# Substitutions in a minibinder for a cupin domain

The target is a cupin type-2 domain-containing protein from the Terrabacteria group: MMSDERNEAEPIELGYIEDLGDMISVQEGSTVSRTVMQKAGGNVVLFSFDTGEELSEHTAAMPVFVQTLKGRLKVTGNGRTVELVPGGLAYFPTRIPHAIYAEEPSVMMLTMVTPARDNIGD

The starting binder has 69 residues: QGPPIVFTKLRQELMKKVAERQAKERGDPKLKDYIIDFLVFGIGFKDKLSLGMQEKVIEDYKKLLKENQ

Predicted complex (target, then binder):
Amino acid sequence: MMSDERNEAEPIELGYIEDLGDMISVQEGSTVSRTVMQKAGGNVVLFSFDTGEELSEHTAAMPVFVQTLKGRLKVTGNGRTVELVPGGLAYFPTRIPHAIYAEEPSVMMLTMVTPARDNIGD
Amino acid sequence: QGPPIVFTKLRQELMKKVAERQAKERGDPKLKDYIIDFLVFGIGFKDKLSLGMQEKVIEDYKKLLKENQ
């Protein structure tokens, strides 16, 4: 569906999702993404990974924060690799190559930080 | 909330190829990252990627995907 009911005017209200884990599932042999929130100042995207799945090295246009909601991810950026499990947080500035590898079935939350004006025209 | 997007290694490589091509054609290397974000997340920033550019990017990506399976 092409329409986005929030593009013309973002409502002034609490954005709320009761359980992020219910919004995405791990699919066999796959990496899946789903944008779950787009607001002024930020976007939230969920990823799910089956074991051994990855997002290969790429750069991002906006700074991002990533958290593992379930499972265990190896996150590589700027030549450093960290293990990211629930409770951990990683930050990537723009234009820094980064990659993500799932050591087990995993769900990641990616929060993209944007200038508020950039989201209004969505 | 957007629909789920499924990735493979091939799809990720084709997304990068489309982004590089479109940024080069438009003479703006910074567009590469915005195009990749659009293809990966489904998030288009209209002041960086007009609706027409977004449509062209999707068209090119789907064409490459069909050509490669």

The site lies largely on the target's β-strands, including the stretch from T31 to V36 and the nonpolar residues V45, F47, L55 and M112. It extends onto a target loop running from S56 to M62. All structures and binding outcomes described here are predictions, with no measurement behind them. Each variant changes one binder residue in the current lead, the best design so far.

1. P4L replaces a loop proline in the starting design, which has no reliable placement on the target. The substitution is expected to make binding neither stronger nor weaker. The variant is no more clearly placed, so there are no contacts to interpret.

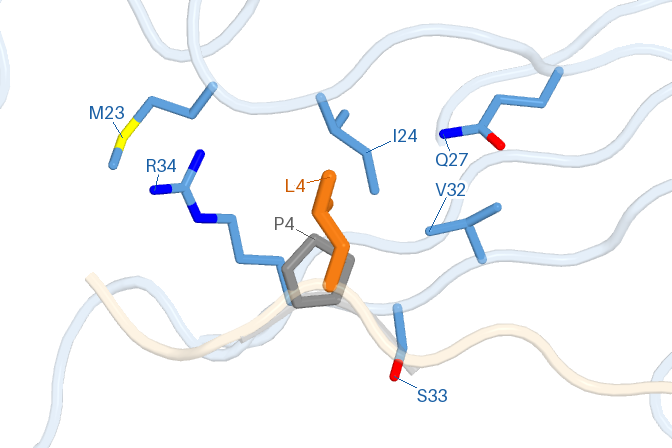
P4L near target V32, S33 and R34, with the old side chain gray, the new one orange and target residues blue. Only one of the repeated predictions is pictured each time, with dashes for its possible hydrogen bonds; only those that persist from model to model count as bonds in the text.

2. I43V shortens a loop isoleucine whose partners are undefined. With this substitution, predicted binding stays flat. Valine retains the branched, nonpolar character, and the arrangement of the complex remains uncertain.

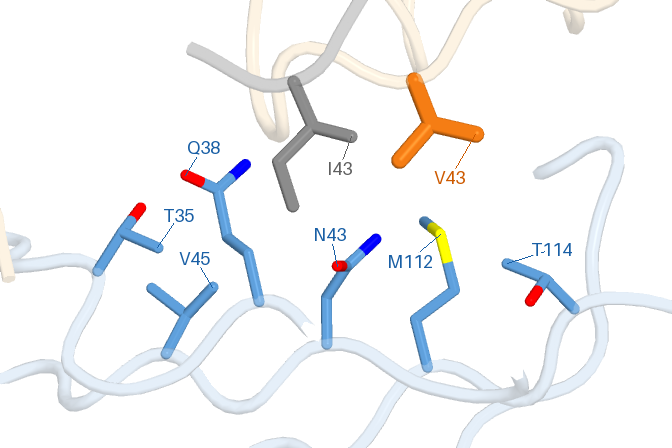
I43V near target N43, V45 and M112.

3. Q12N removes a methylene from a first-helix glutamine with no assignable contacts. When it is introduced, modelled binding weakens. Asparagine has less reach and suits helices less well, but neither structure is dependable enough to establish a cause.

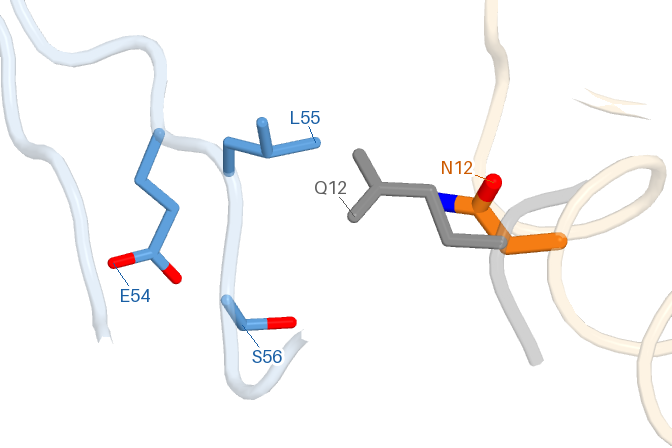
Q12N near target E54, L55 and S56.

4. G2I puts a branched side chain on a loop glycine whose contacts are also unresolved. Computationally, the variant binds comparably to the current lead. It finds no definite position on the target.

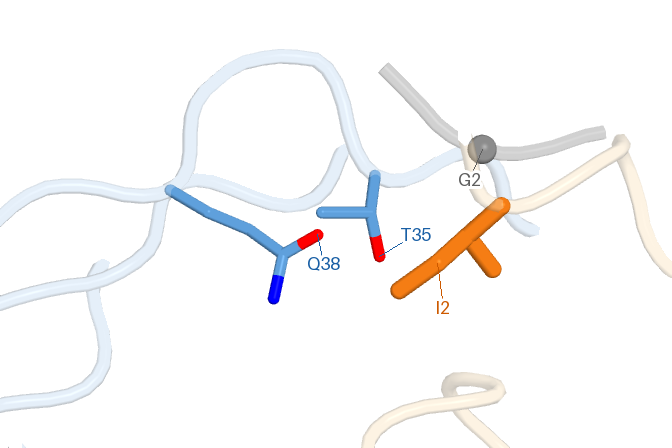
G2I near target T35 and Q38.

5. K46E reverses the charge of a loop lysine with no established partner. There is reason to expect little change in binding. The docking remains too doubtful to show what either charge faces.

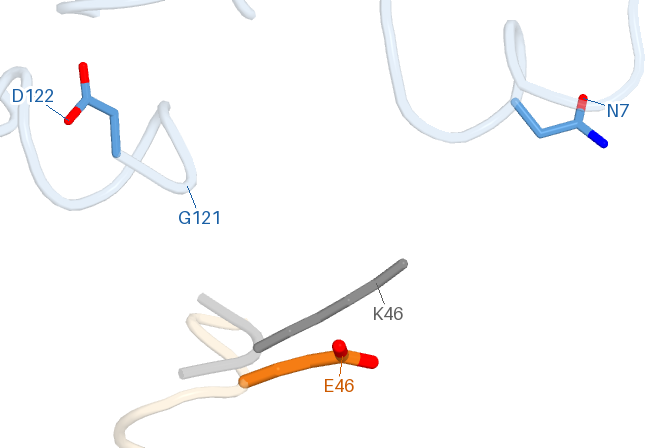
K46E near target N7, G121 and D122.

6. K46N exchanges the same lysine for a neutral amide. If it is applied, binding is predicted to stay level. The placement is still unsettled, and the starting design remains the current lead.

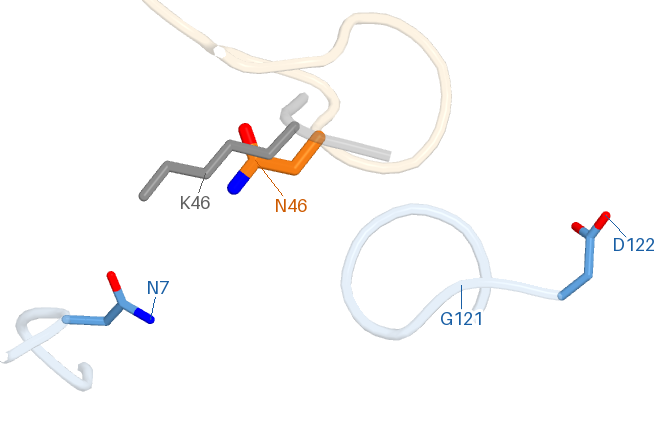
K46N near target N7, G121 and D122.

7. F41M replaces a second-helix phenylalanine, its contacts undetermined, with methionine. When it is introduced, predicted binding improves greatly, and the variant becomes the current lead. The binder now takes a well-defined position, with the M41 side chain against target V45, F47 and M112 and its backbone hydrogen-bonded to target T35. A flexible, unbranched side chain probably conforms to this nonpolar patch better than a rigid ring.

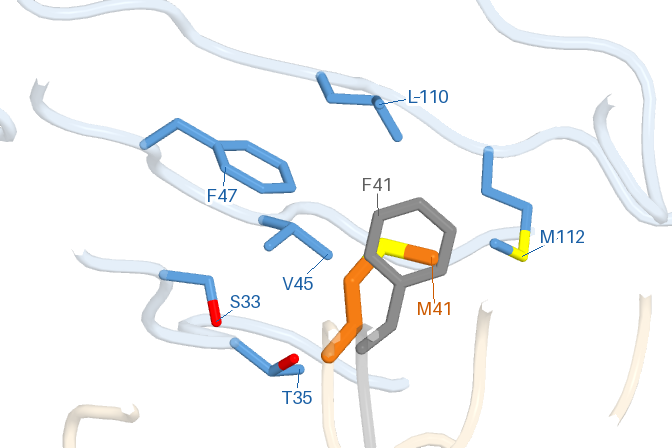
F41M near target T35, V45, F47 and M112.

8. K46S returns to the loop lysine, which makes no lasting contact in the newly defined complex. In the calculation, the variant binds about as well as the current lead. Serine also stays clear of the target, consistent with the indifference to glutamate and asparagine here.

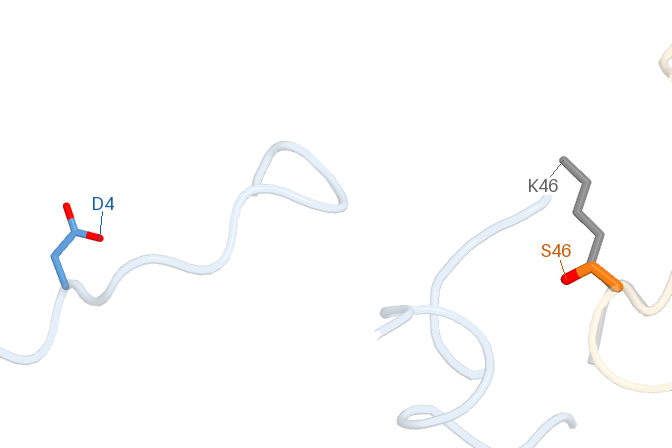
K46S shown with target D4.

9. I5S alters a loop residue whose backbone hydrogen-bonds to the backbone of target S33. The substitution is expected to weaken binding. Serine keeps that bond, and binder K30 gains a contact with target R95, so the contacts do not explain the loss. Possibly the β-branched isoleucine helps hold the chain extended for backbone pairing.

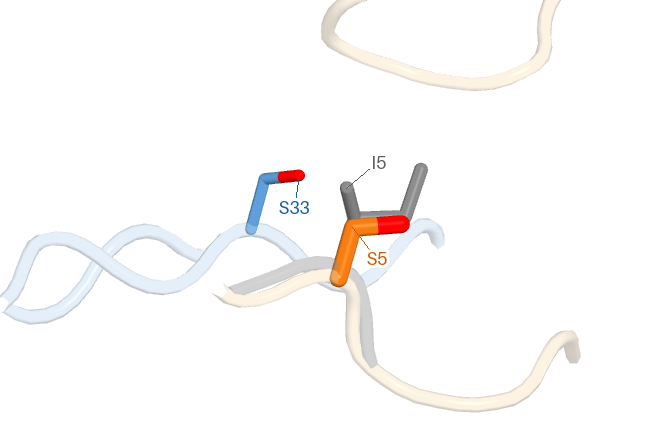
I5S beside target S33.

10. F45M replaces a loop phenylalanine that rests on target M112. With methionine in place, predicted binding holds steady. The new side chain meets target T114 instead, while binder I43 gains a contact with target T35. These gains may offset the lost packing.

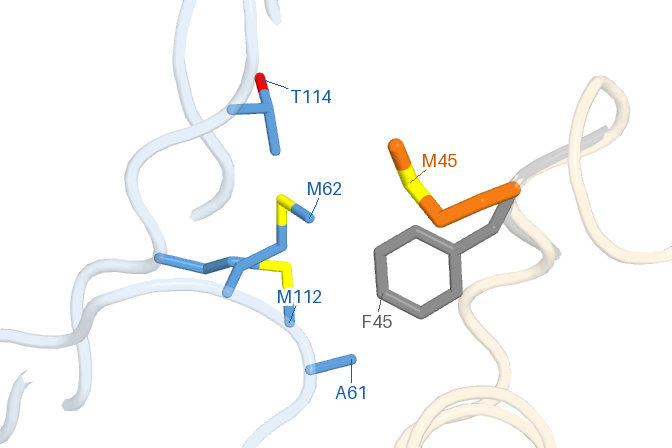
F45M near target A61, M62, M112 and T114.

11. K9Y changes a first-helix lysine that hydrogen-bonds to the backbone of target G52 and lies against target E54. When it is introduced, modelled binding weakens sharply. The binder no longer has a reliable placement. A slender, positive side chain plausibly suits this backbone and its acidic neighbor much better than a bulky, neutral ring.

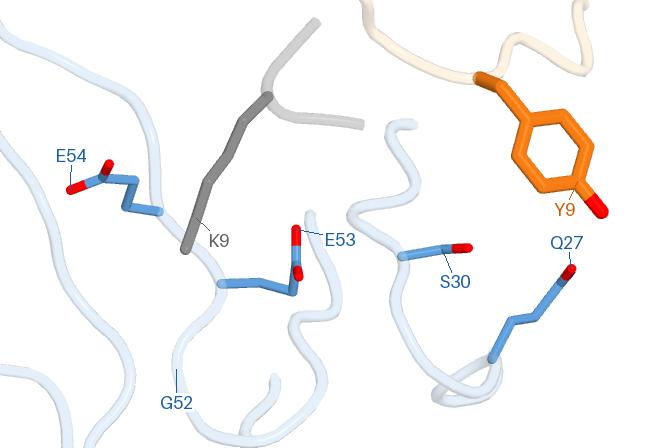
K9Y, laid onto the earlier design's pose, near target G52, E53 and E54.

12. F7I replaces a loop phenylalanine that touches target T31 and L55 and pairs its backbone with that of T31. Computationally, the variant binds more favorably, and it becomes the current lead. Isoleucine keeps both interactions with target T31 and contacts target F47 in place of L55, while binder V6 loses its contact with target V32. The β-branched residue may fit this strand surface better.

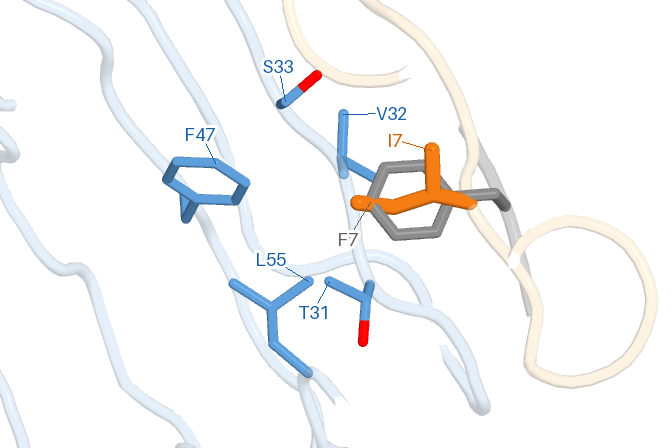
F7I near target T31, F47 and L55.

13. Q12W enlarges a glutamine that now lies against target L55 and hydrogen-bonds to the target's E54 and S56 backbone and S56 side chain. There is reason to expect neither stronger nor weaker binding. Tryptophan keeps the L55 contact and S56 side-chain bond and reaches target H58, but gives up the backbone bonds. Binder F45 gains target M62, while binder I7 loses target F47 and binder K16 loses its bond to target E57. Added packing may balance these losses, a compensation the small asparagine tried earlier would be unlikely to offer.

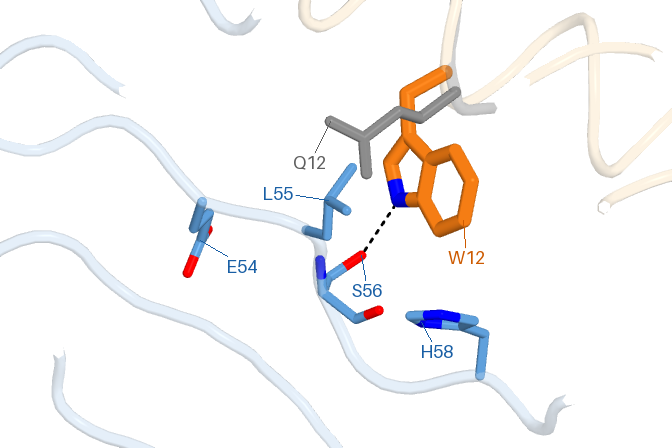
Q12W near target E54, L55, S56 and H58.

14. I43N puts a polar amide in place of the isoleucine now seated on target N43 and M112. If it is applied, binding is predicted to fall. Asparagine only grazes these residues and their neighbors, and binder D33 loses its packing against target A60. The position seems to need nonpolar bulk. The earlier tolerance of valine agrees, although that complex is poorly defined.

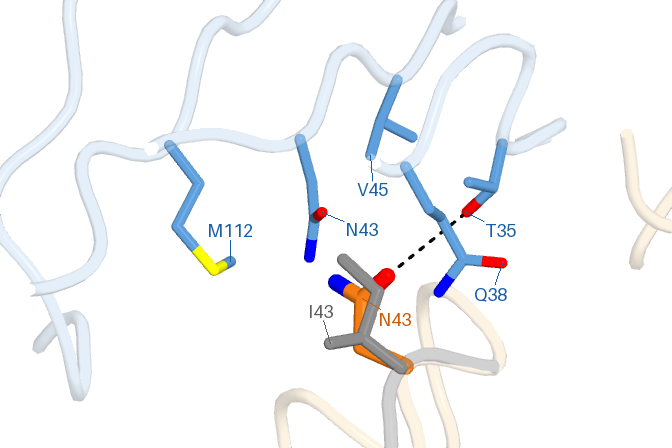
I43N near target T35, Q38, N43, V45 and M112.

15. I36F enlarges a second-helix isoleucine that has no persistent contact with the target. When it is introduced, predicted binding improves, and the variant becomes the current lead. Phenylalanine lies against target H58. Its longer, flat side chain probably spans a gap that isoleucine leaves open and offers a suitable surface for the histidine ring.

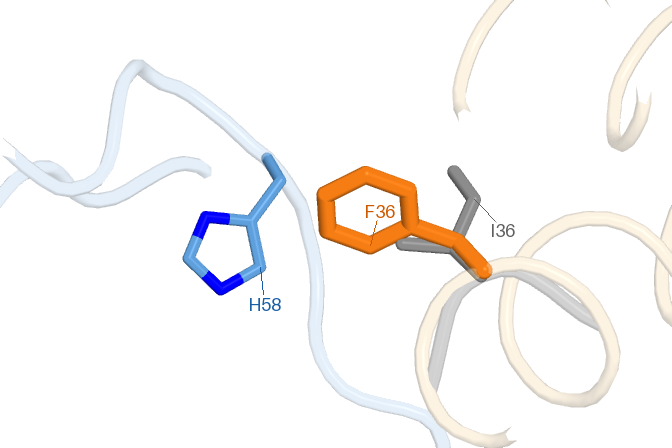
I36F beside target H58.

16. K16H replaces a first-helix lysine that hydrogen-bonds to target S56 and the backbone of target E57. Computed binding is comparable to that of the current lead. Histidine keeps only the S56 bond, while binder D47 gains a salt bridge to target R117. Either the lost bond matters little or the new pair compensates.

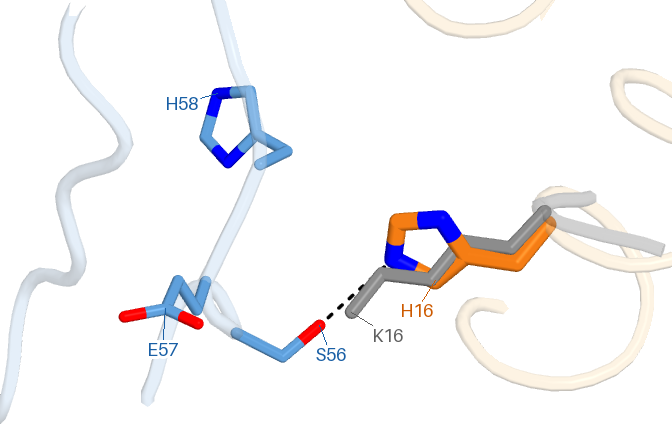
K16H near target S56, E57 and H58.

17. M41F restores phenylalanine where methionine contacts target V45, F47 and M112. The substitution is expected to make binding weaker. The ring touches the same residues, and the backbone bond to target T35 survives. Binder I43, however, trades target M112 for T35, and binder F45 gains target M62. Methionine is thus favored in both backgrounds, probably through shape, since the ring appears to displace its neighbors.

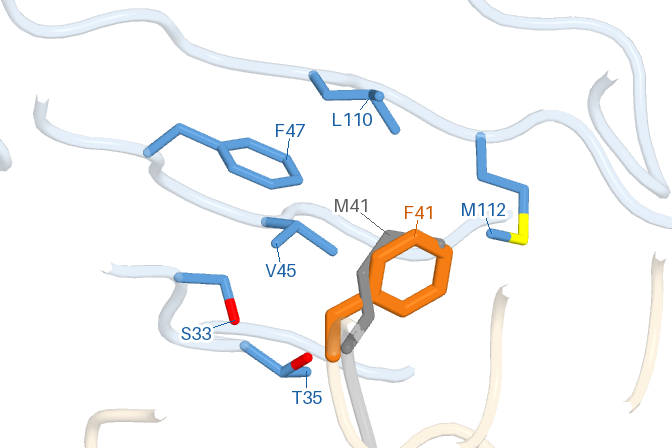
M41F near target T35, V45, F47 and M112.

18. Y34E places an acid where a second-helix tyrosine covers target A61 and M62. With this substitution, modelled binding stays flat. Glutamate retains only the A61 contact, but binder K32 hydrogen-bonds to target T59, binder D33 forms a salt bridge with target R95, and binder F45 reaches target M62. These additions may make up for the missing ring.

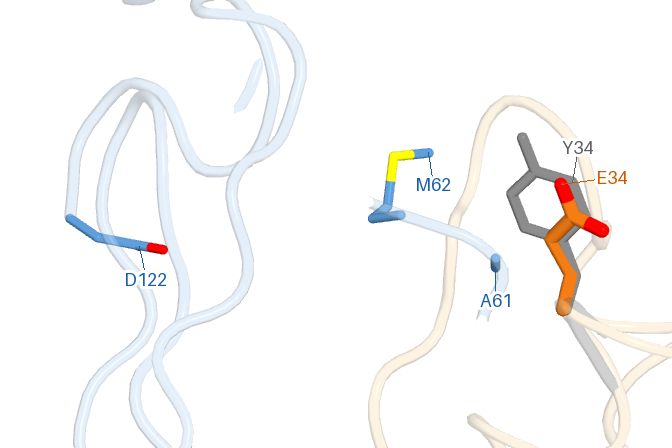
Y34E near target A61, M62 and D122.

19. K48E reverses the charge of a loop lysine with no regular partner on the target. Computationally, the variant binds much like the current lead, which is retained. Glutamate merely brushes target M62, which binder F45 now also contacts. The position is probably too peripheral for its charge to matter.

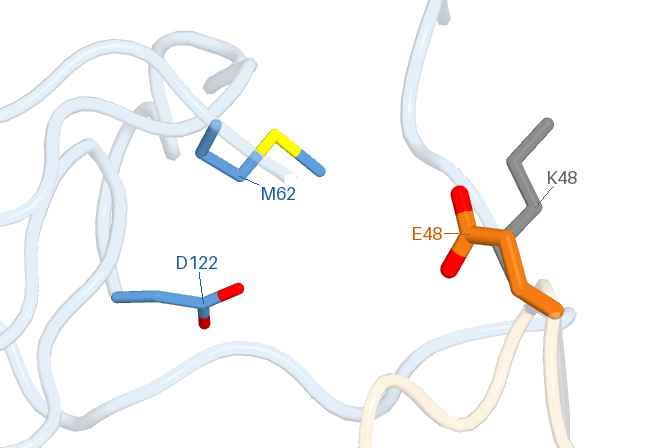
K48E near target M62 and D122.

The best design in the series carries F7I, I36F and F41M and is predicted to bind far better than the start, with a well-defined interface: QGPPIVITKLRQELMKKVAERQAKERGDPKLKDYIFDFLVMGIGFKDKLSLGMQEKVIEDYKKLLKENQ

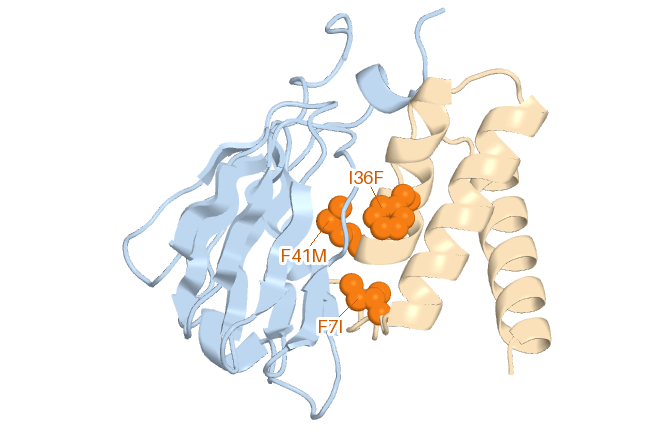
The final complex, with the target pale blue, the binder pale orange and the side chains changed by F7I, I36F and F41M as orange spheres.

The predictions favor a binder that covers the target's V45, F47 and M112 patch with well-fitted nonpolar side chains. Methionine at binder position 41 brings the largest gain, supported by isoleucine at 7 and 43. Phenylalanine is less suitable at 7 and 41 but is preferred at 36, where it reaches target H58.

Polar contacts surround this core. The binder's backbone at G2, I5 and I7 pairs with target T35, S33 and T31, respectively. Binder Q12 and K16 engage the region around target S56, while binder D33 and D37, whose roles no variant tests, bond to target T59 and A61.

The predictions argue against tyrosine in place of binder K9 above all, and also against serine at 5 and asparagine at 12 or 43. Substitutions that exchange one contact for another, as at binder positions 16, 34 and 45, bring no expected gain, nor do charge changes at the outlying positions 46 and 48.